The target is 6-carboxy-5,6,7,8-tetrahydropterin synthase, a bacterial enzyme. The site combines several strands, a histidine-rich stretch, and a charged patch of loop and helix.

Target sequence: MPWLLKIVDSFGAAHFLRNYRGKCENLHGHNWRVELEVFGDKLDKTGLVLDFKLLKRILKEVLDRLDHRLINEIEPFDKINPSSENIARFIFEEVAGKLPEGVKVHSVTVWESDSACAKYFQE

The starting minibinder, 69 residues long: RRFSREEILEVYDEFHREYRENPPERGNQEFEPPEGLSLREQLGFILFMLDYNRPGDRDDFDRFIRRFQ

This is the structural model for those sequences.
């Protein structure tokens, strides 16, 4: 039976959505709140699935690639729209590649406002 | 059109002075430049809001501005 670990972080960046009819087509900024959930079914000698300091460092490394930037210039967002959905997937996939064996990403949630978020997850 | 670092930071500094007495609310998750701003002014506004809500360092400023130089 697995444990689920959750951390929260944020980043601020500029973006615009290509071919969108509305406000988001214009250059604007967000402070995205990011929730990362990972799971594992083994504890180390100290009773941890993963040290939260390590998990926070991994997420921060991924978010630092977006933070204070125009996301549209960052691969793959030079080719796909940097929607909250695609940002959530990007963070999910980048974090997944950095986790130690035995720990997997459960989900990434990005809040684009207090009232709206996108979540990318795999069961 | 490209802009120098100084051209964008002038607008950034202007928003700092303008909001000194009446700062914007912190924690706003979405910020859109006011209507009627030139591209230079829009960039300066966004940089100000990014830094106000989440203070960056010099490298963050340079990375943002470089896109438009």
């Amino acid at each position: 039976m697995p444990w689920l670990l959750k951390i929260v972080d944020s980043f601020g960046a500029a973006h615009f959505l290509r071919n969108y009819r509305g406000k988001c087509e214009n250059l604007h900024g967000h402070n995205w709140r990011v929730e990362l959930e990972v799971f594992g079914d083994k504890l180390d000698k100290t009773g941890l699935v993963l040290d939260f300091k390590l998990l926070k460092r991994i997420l921060k490394e991924v978010l630092d690639r977006l933070d204070h930037r125009l996301i549209n210039e960052i691969e793959p967002f030079d080719k796909i729209n940097p929607s909250s959905e695609n940002i959530a997937r990007f963070i999910f996939e980048e974090v997944a590649g950095k986790l130690p064996e035995g720990v997997k990403v459960h989900s990434v949630t990005v809040w684009e406002s207090d009232s709206a978020c996108a979540k990318y997850f795999q069961e | 059109r490209r802009f120098s670092r100084e051209e964008i930071l002038e607008v950034y500094d202007e928003f700092h002075r303008e909001y000194r007495e009446n700062p914007p609310e912190r924690g706003n998750q979405e910020f859109e430049p006011p209507e009627g701003l030139s591209l230079r002014e829009q960039l300066g506004f966004i940089l100000f809001m990014l830094d106000y809500n989440r203070p960056g360092d010099r490298d963050d400023f340079d990375r943002f501005i470089r896109r438009f130089q």

All structures and binding changes here are computational predictions, and none has been checked by measurement.

At the start, the binder's loop residues Gln29 and Phe31 pair backbone to backbone with target Asn31 and Gly29. On binder helix 2, Ile46 rests on target Leu27 and His28, and Leu50 on target Gly12, Ala13 and His68. Binder Arg54 reaches target Ser10, and helix 3 covers the target from Asp67 to Glu73. Each step modifies the current lead, the best design so far, and only improvements are carried forward.

Step 1 is F64W+R67K, and predicted association is on par with the starting design. In helix 3, Phe64 touches target Ala14, His68 and Arg69, whereas the bulkier tryptophan keeps only His68. The lysine trades a salt bridge with target Glu73 for one with target Asp67, which may offset the lost packing.

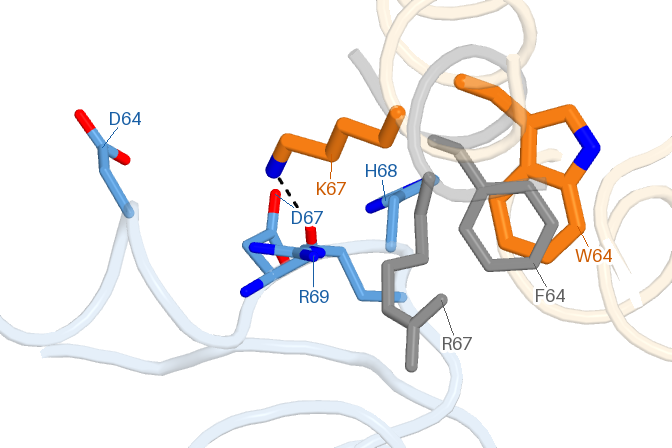
F64W+R67K near target Asp67, His68 and Arg69, with old side chains in gray, new ones in orange and target residues in blue. These views use one predicted model apiece and draw its polar contacts as dashes; only those that persist from model to model count as bonds in the text.

Step 2 makes E30H+F68I, and the binder is expected to grip about as tightly as the current lead. Loop residue Glu30 originally lies against target His30, and Phe68 in helix 3 against target Leu70. The variant cannot be placed reliably, so it is unclear whether the new side chains do the same jobs.

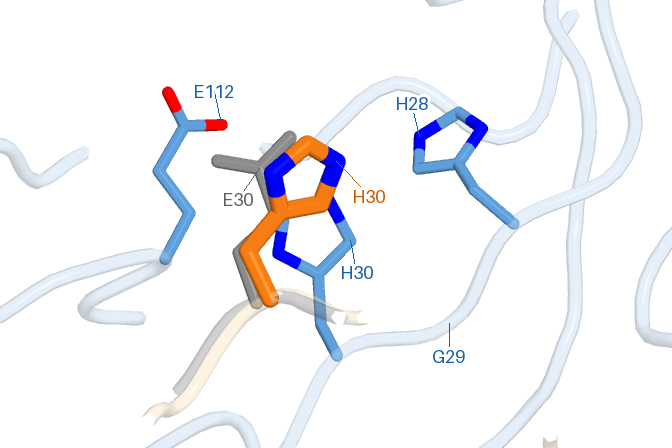
E30H beside target His28, Gly29, His30 and Glu112.

In step 3, E32W+F64Q has a favorable predicted effect on binding. Loop residue Glu32 touches only target Lys23, while tryptophan spreads across Lys23, Cys24 and His28. Gln64 gives up the phenylalanine's packing and finds no stable partner. The broad indole ring plausibly outweighs that loss, although the replacements are not tested separately. This variant becomes the current lead.

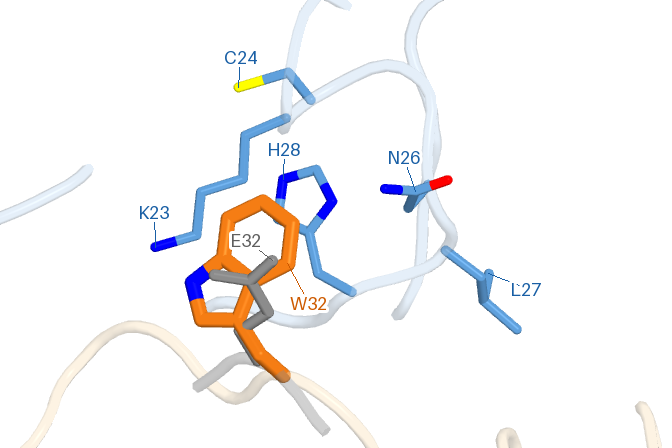
E32W with target Lys23, Cys24 and His28.

Step 4 incorporates W32E+L50N, which is predicted to reduce affinity. Glutamate at binder position 32 only grazes target Lys23 and His28. In helix 2, Asn50 exchanges leucine's packing on target Ala13 and His30 for hydrogen bonds to their backbone. Polar groups must shed water to form such bonds, so they may not repay the nonpolar surface lost at the two positions.

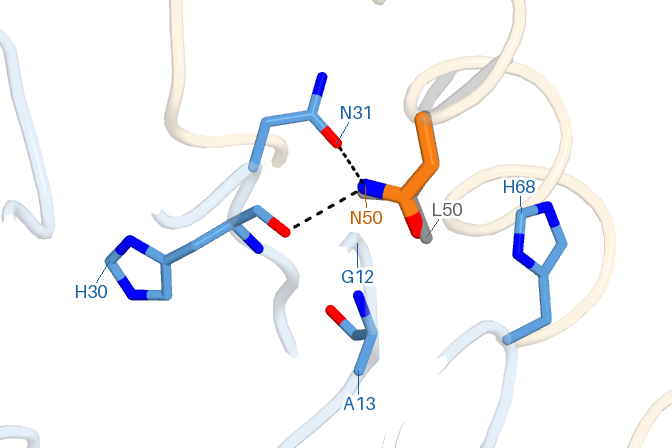
L50N among target Gly12, Ala13, His30 and Asn31.

The step 5 variant, L47R+N53H, performs worse than the current lead in the prediction. Both positions are in helix 2. Arg47 touches target His68 just as leucine does, but His53 scarcely reaches target Asn31, to which Asn53 makes a hydrogen bond through its backbone. That lost bond or the added charge could be responsible.

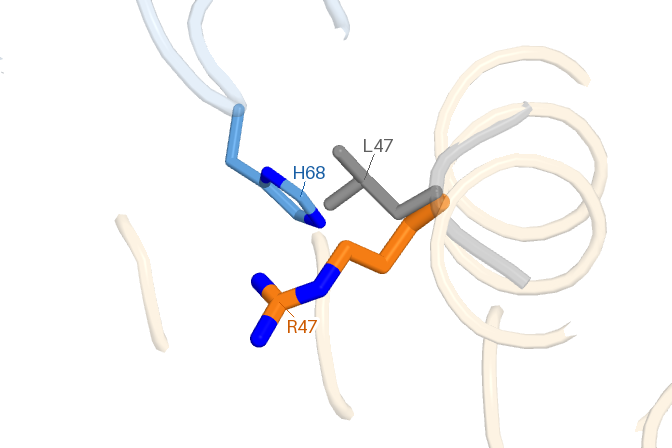
L47R next to target His68.

With P33D+I46V in step 6, modelled association is strongly disfavored. In the current lead, Ile46 sits against target Ala14, Leu27 and His28, and the loop's Pro33 brushes the last two. No dependable pose emerges, but shortening the isoleucine could leave a gap, and replacing proline could loosen the loop.

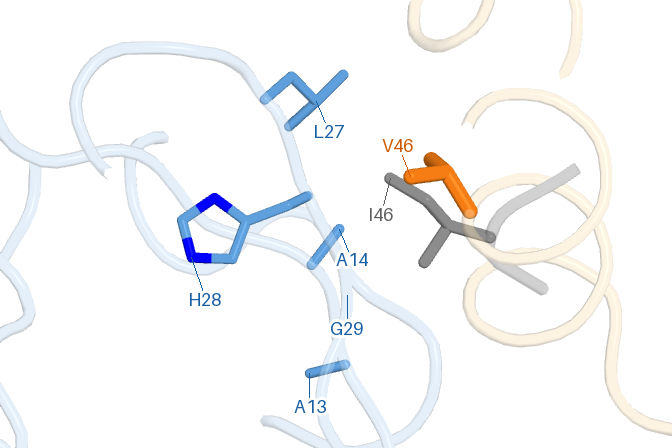
I46V facing target Ala14, Leu27 and His28.

Step 7 makes P33D+Q42V, and the expected grip is far looser. Binder Pro33 and helix 2 residue Gln42 only skim the target around Leu27, and the variant's placement is uncertain, so contacts explain little. P33D is shared with the previous step, which suggests that proline's rigidity matters without proving it.

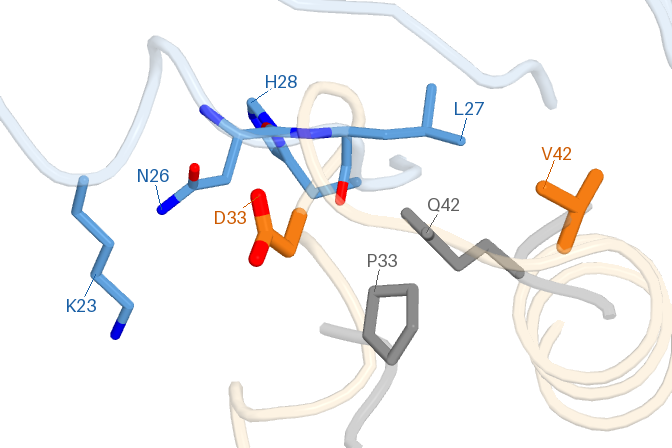
P33D+Q42V overlaid on the current lead's pose, near target Leu27 and His28.

In step 8, the computed effect of Q29V+L50N is highly unfavorable. Binder Gln29 lies against target Ser113 and hydrogen bonds to Asp114, which a valine side chain cannot do. Asn50 again removes the leucine covering target Gly12 and Ala13. Either loss could matter, and there is no trustworthy pose to distinguish them.

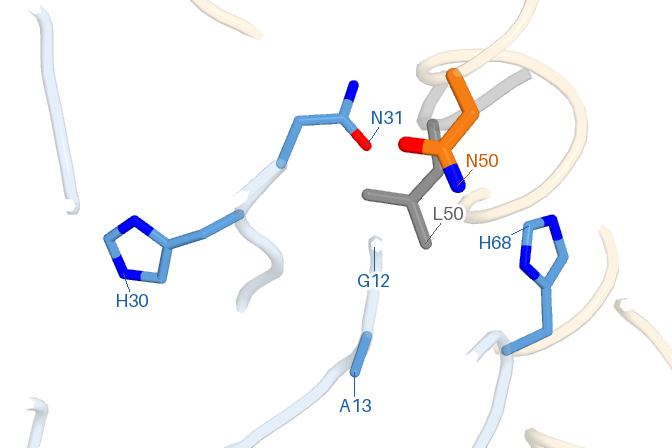
L50N overlaid on the current lead's pose, by target Gly12, Ala13 and His30.

Step 9 incorporates Q42F+L43S, predicted to reduce affinity sharply. These helix 2 neighbors face target Leu27, with Leu43 making the firmer contact. Serine removes nonpolar surface and is a poorer helix former, while phenylalanine adds bulk next door. Both are tentative explanations, since the binding geometry is unresolved.

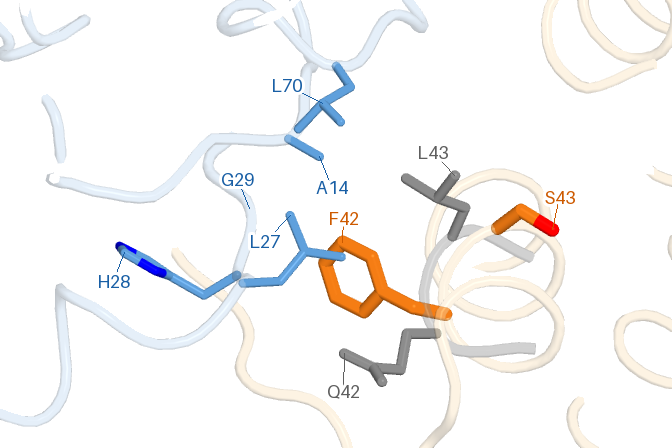
Q42F+L43S near target Ala14, Leu27 and Leu70.

The step 10 variant, D60S+Q64F, is predicted to perform far better than the current lead. Two helix 3 positions without stable contacts now engage: Ser60 meets target His68, and the restored Phe64 lies on target Ala14 and Arg69. Serine also removes a negative charge that sits near target Asp67 in the starting design. Aromatic packing and reduced repulsion may both contribute. The pair joins Trp32 in the current lead.

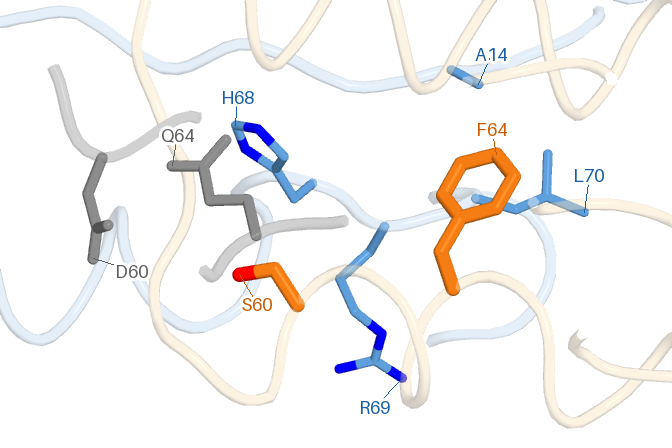
D60S+Q64F with target Ala14, His68 and Arg69.

For N53S+R67D in step 11, predicted association is disfavored. Ser53 keeps a hydrogen bond to target Asn31 but loses asparagine's packing against it. At binder position 67, aspartate leaves target Glu73, forms a salt bridge with target Arg69 and bonds to the backbone of target Leu70. Those contacts look useful, so suspicion falls on the serine.

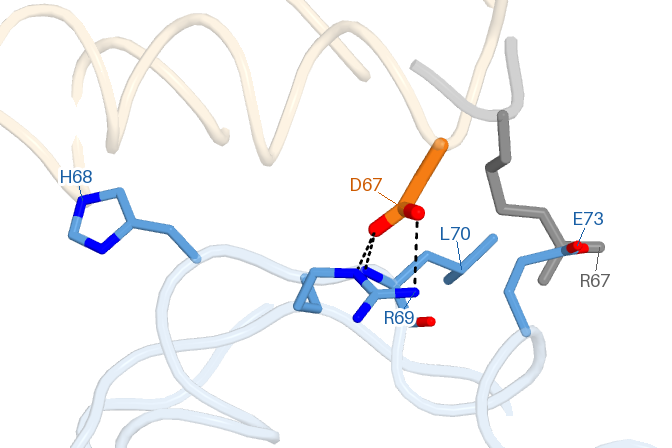
R67D among target Arg69, Leu70 and Glu73.

Step 12 makes L43V+N53S, and the modelled grip is much looser. Binder position 43 only grazes target Leu27 with either side chain, while Ser53 again loses packing on target Asn31. Binder Leu50 and Asp51 also let go of target His68. N53S is the common factor with step 11, though its small local change hardly explains so large a drop.

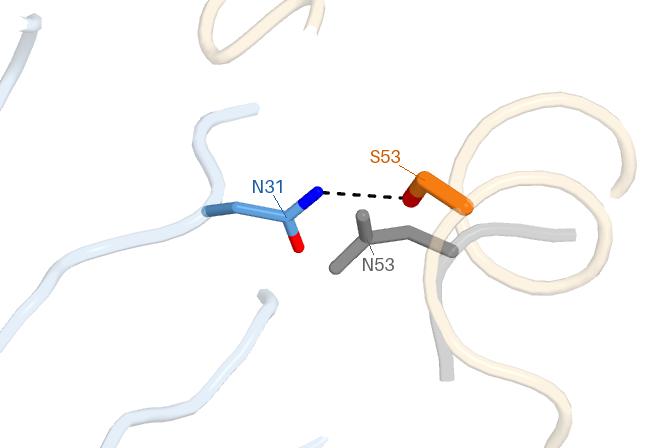
N53S beside target Asn31.

In step 13, I46Y+R54V has a strongly unfavorable predicted effect. Arg54, in the loop after helix 2, forms a salt bridge with target Asp9 and hydrogen bonds to target Ser10, and valine has neither the reach nor the charge for that. Tyrosine may also be too large for the space Ile46 fills. The variant has no reliable pose to confirm either idea.

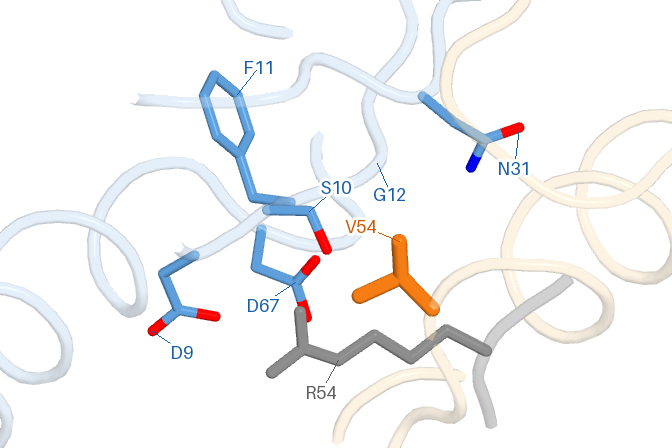
R54V near target Asp9, Ser10 and Phe11.

Step 14 incorporates W32K+R67K, which is expected to lower affinity. Lys67 preserves arginine's contact with target Glu73, but Lys32 keeps only target His28 and loses Lys23 and Cys24. A thin, positive side chain is probably a poor substitute for a flat ring, especially beside a target lysine.

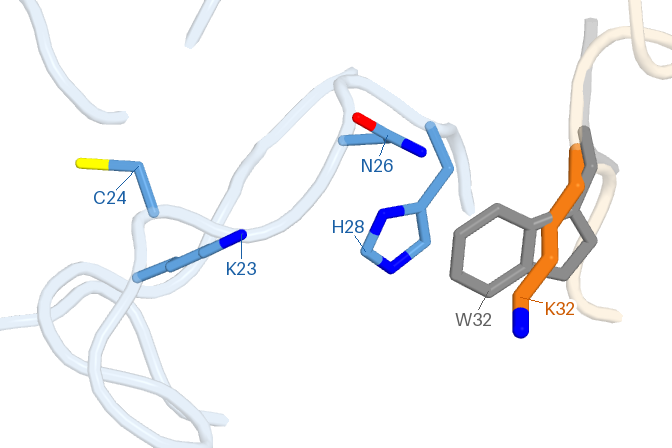
W32K with target Lys23, Cys24 and His28.

The step 15 variant, E30H+F64S, fares far worse than the current lead in the prediction. The new histidine still touches target His30 and adds a bond to the backbone of target Glu112. Ser64 bonds to the backbone of target His68 but abandons Ala14 and Arg69. Since E30H is part of a neutral pair in step 2, the missing phenyl ring is the likelier cause.

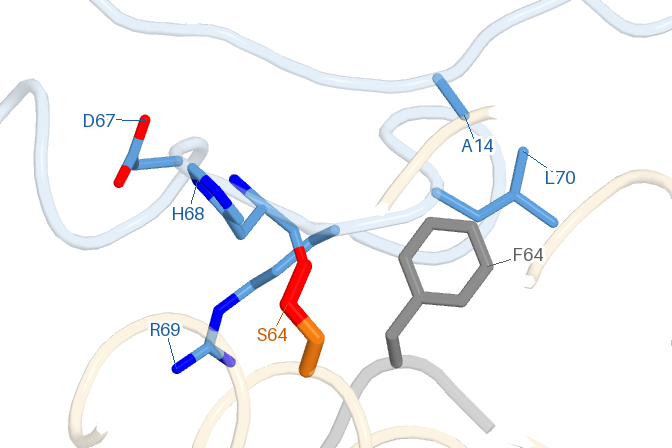
F64S facing target Ala14, His68 and Arg69.

With D51Q+R54E in step 16, computed association is heavily disfavored. Gln51 in helix 2 retains the hydrogen bond to target His68. Glu54, however, loses arginine's links to target Asp9 and Ser10 and brings a negative charge close to target Asp67. Charge reversal in this acidic neighborhood is the most natural explanation.

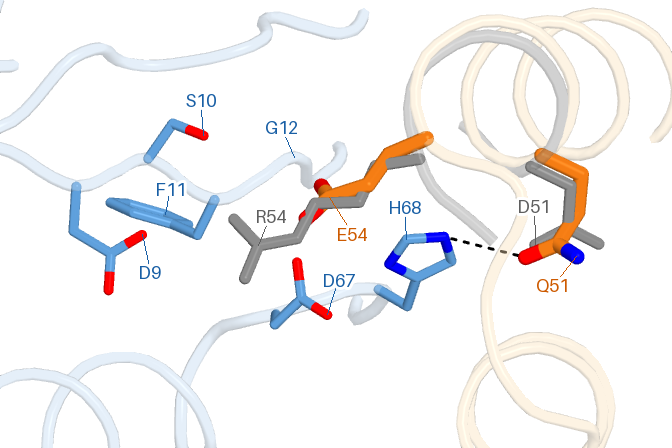
D51Q+R54E among target Asp9, Ser10, Asp67 and His68.

Step 17 makes L43V+R67D, and the binder is predicted to grip more tightly. Val43 remains at the fringe of target Leu27. The new aspartate again pairs with target Arg69 and the backbone of Leu70, and binder Arg63 gains a bond to the backbone of target Asp67. These contacts point to R67D as the useful replacement. Both replacements also appear alongside N53S in steps 11 and 12, strengthening the case against that serine. This variant becomes the current lead.

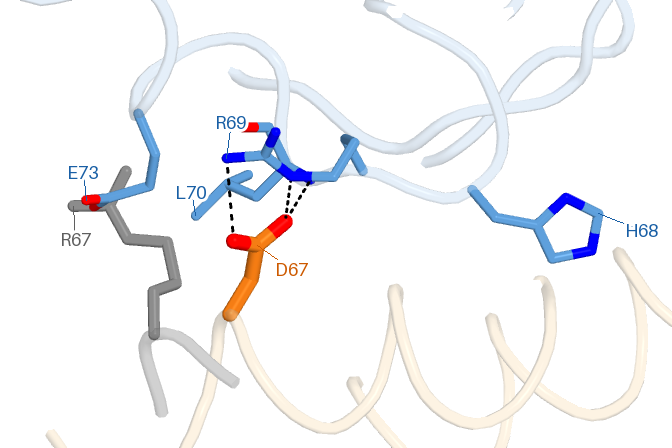
R67D with target His68, Arg69, Leu70 and Glu73.

In step 18, the predicted effect of Q42G+R63Q is very unfavorable. Arg63 in helix 3 forms a salt bridge with target Asp67 and leans on target Arg69, and glutamine holds neither. Gly42 changes little at target Leu27 but may destabilize helix 2. The whole binder shifts, and its Gln29 loses the backbone pairing with target Asn31.

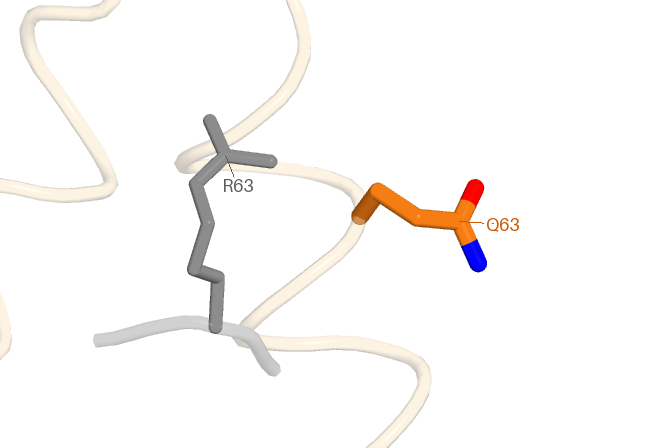
R63Q, with no target residue close enough to be drawn.

The step 19 variant, E30D+F61D, is predicted to perform on par with the current lead and is not kept. The shorter Asp30 still rests on target His30. Position 61 in helix 3 goes from no stable contact to brushing target His68, so neither replacement changes much at the interface.

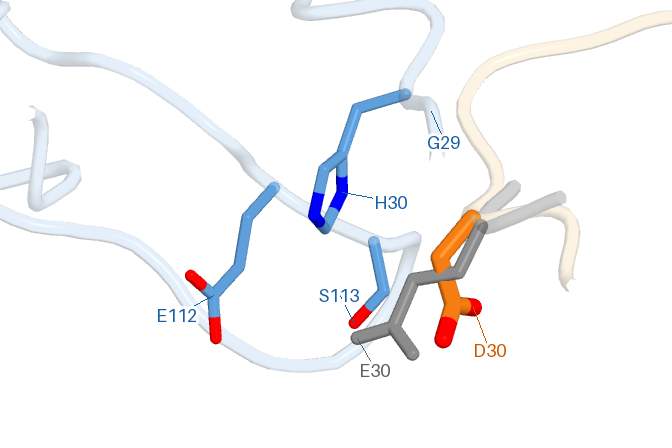
E30D near target Gly29, His30, Glu112 and Ser113.

The best design overall comes from step 17. It carries E32W+L43V+D60S+R67D relative to the start, has a confidently modelled interface, and is predicted to bind far better.

Its sequence: RRFSREEILEVYDEFHREYRENPPERGNQEFWPPEGLSLREQVGFILFMLDYNRPGDRDSFDRFIRDFQ

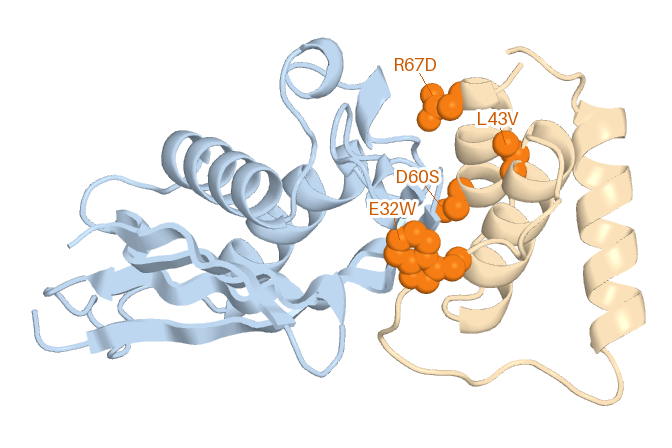
The final complex, with the target in pale blue, the binder in pale orange and the side chains of E32W+L43V+D60S+R67D as orange spheres.

Because replacements come in pairs, preferences at single positions are inferences. The predictions favor a binder loop whose Gln29 and Phe31 pair with the target's backbone, followed by a large aromatic at 32 to cover target Lys23, Cys24 and His28. They favor aliphatic Ile46 and Leu50 on helix 2, over target Gly12 to Ala14, Leu27 and His28, and Phe64 on helix 3 against target Ala14 and Arg69.

Around that nonpolar center, the favored binder residues are polar and matched to their surroundings: Arg54 at target Ser10, a small neutral Ser60 at target His68, Arg63 opposite target Asp67, and aspartate at 67 opposite target Arg69. Binder positions 30 and 61 appear more tolerant. The predictions argue against an acid at 33 or 54, small or polar substitutes for the main packing residues, and replacing Asn53, even though it has no steady contact in the final model.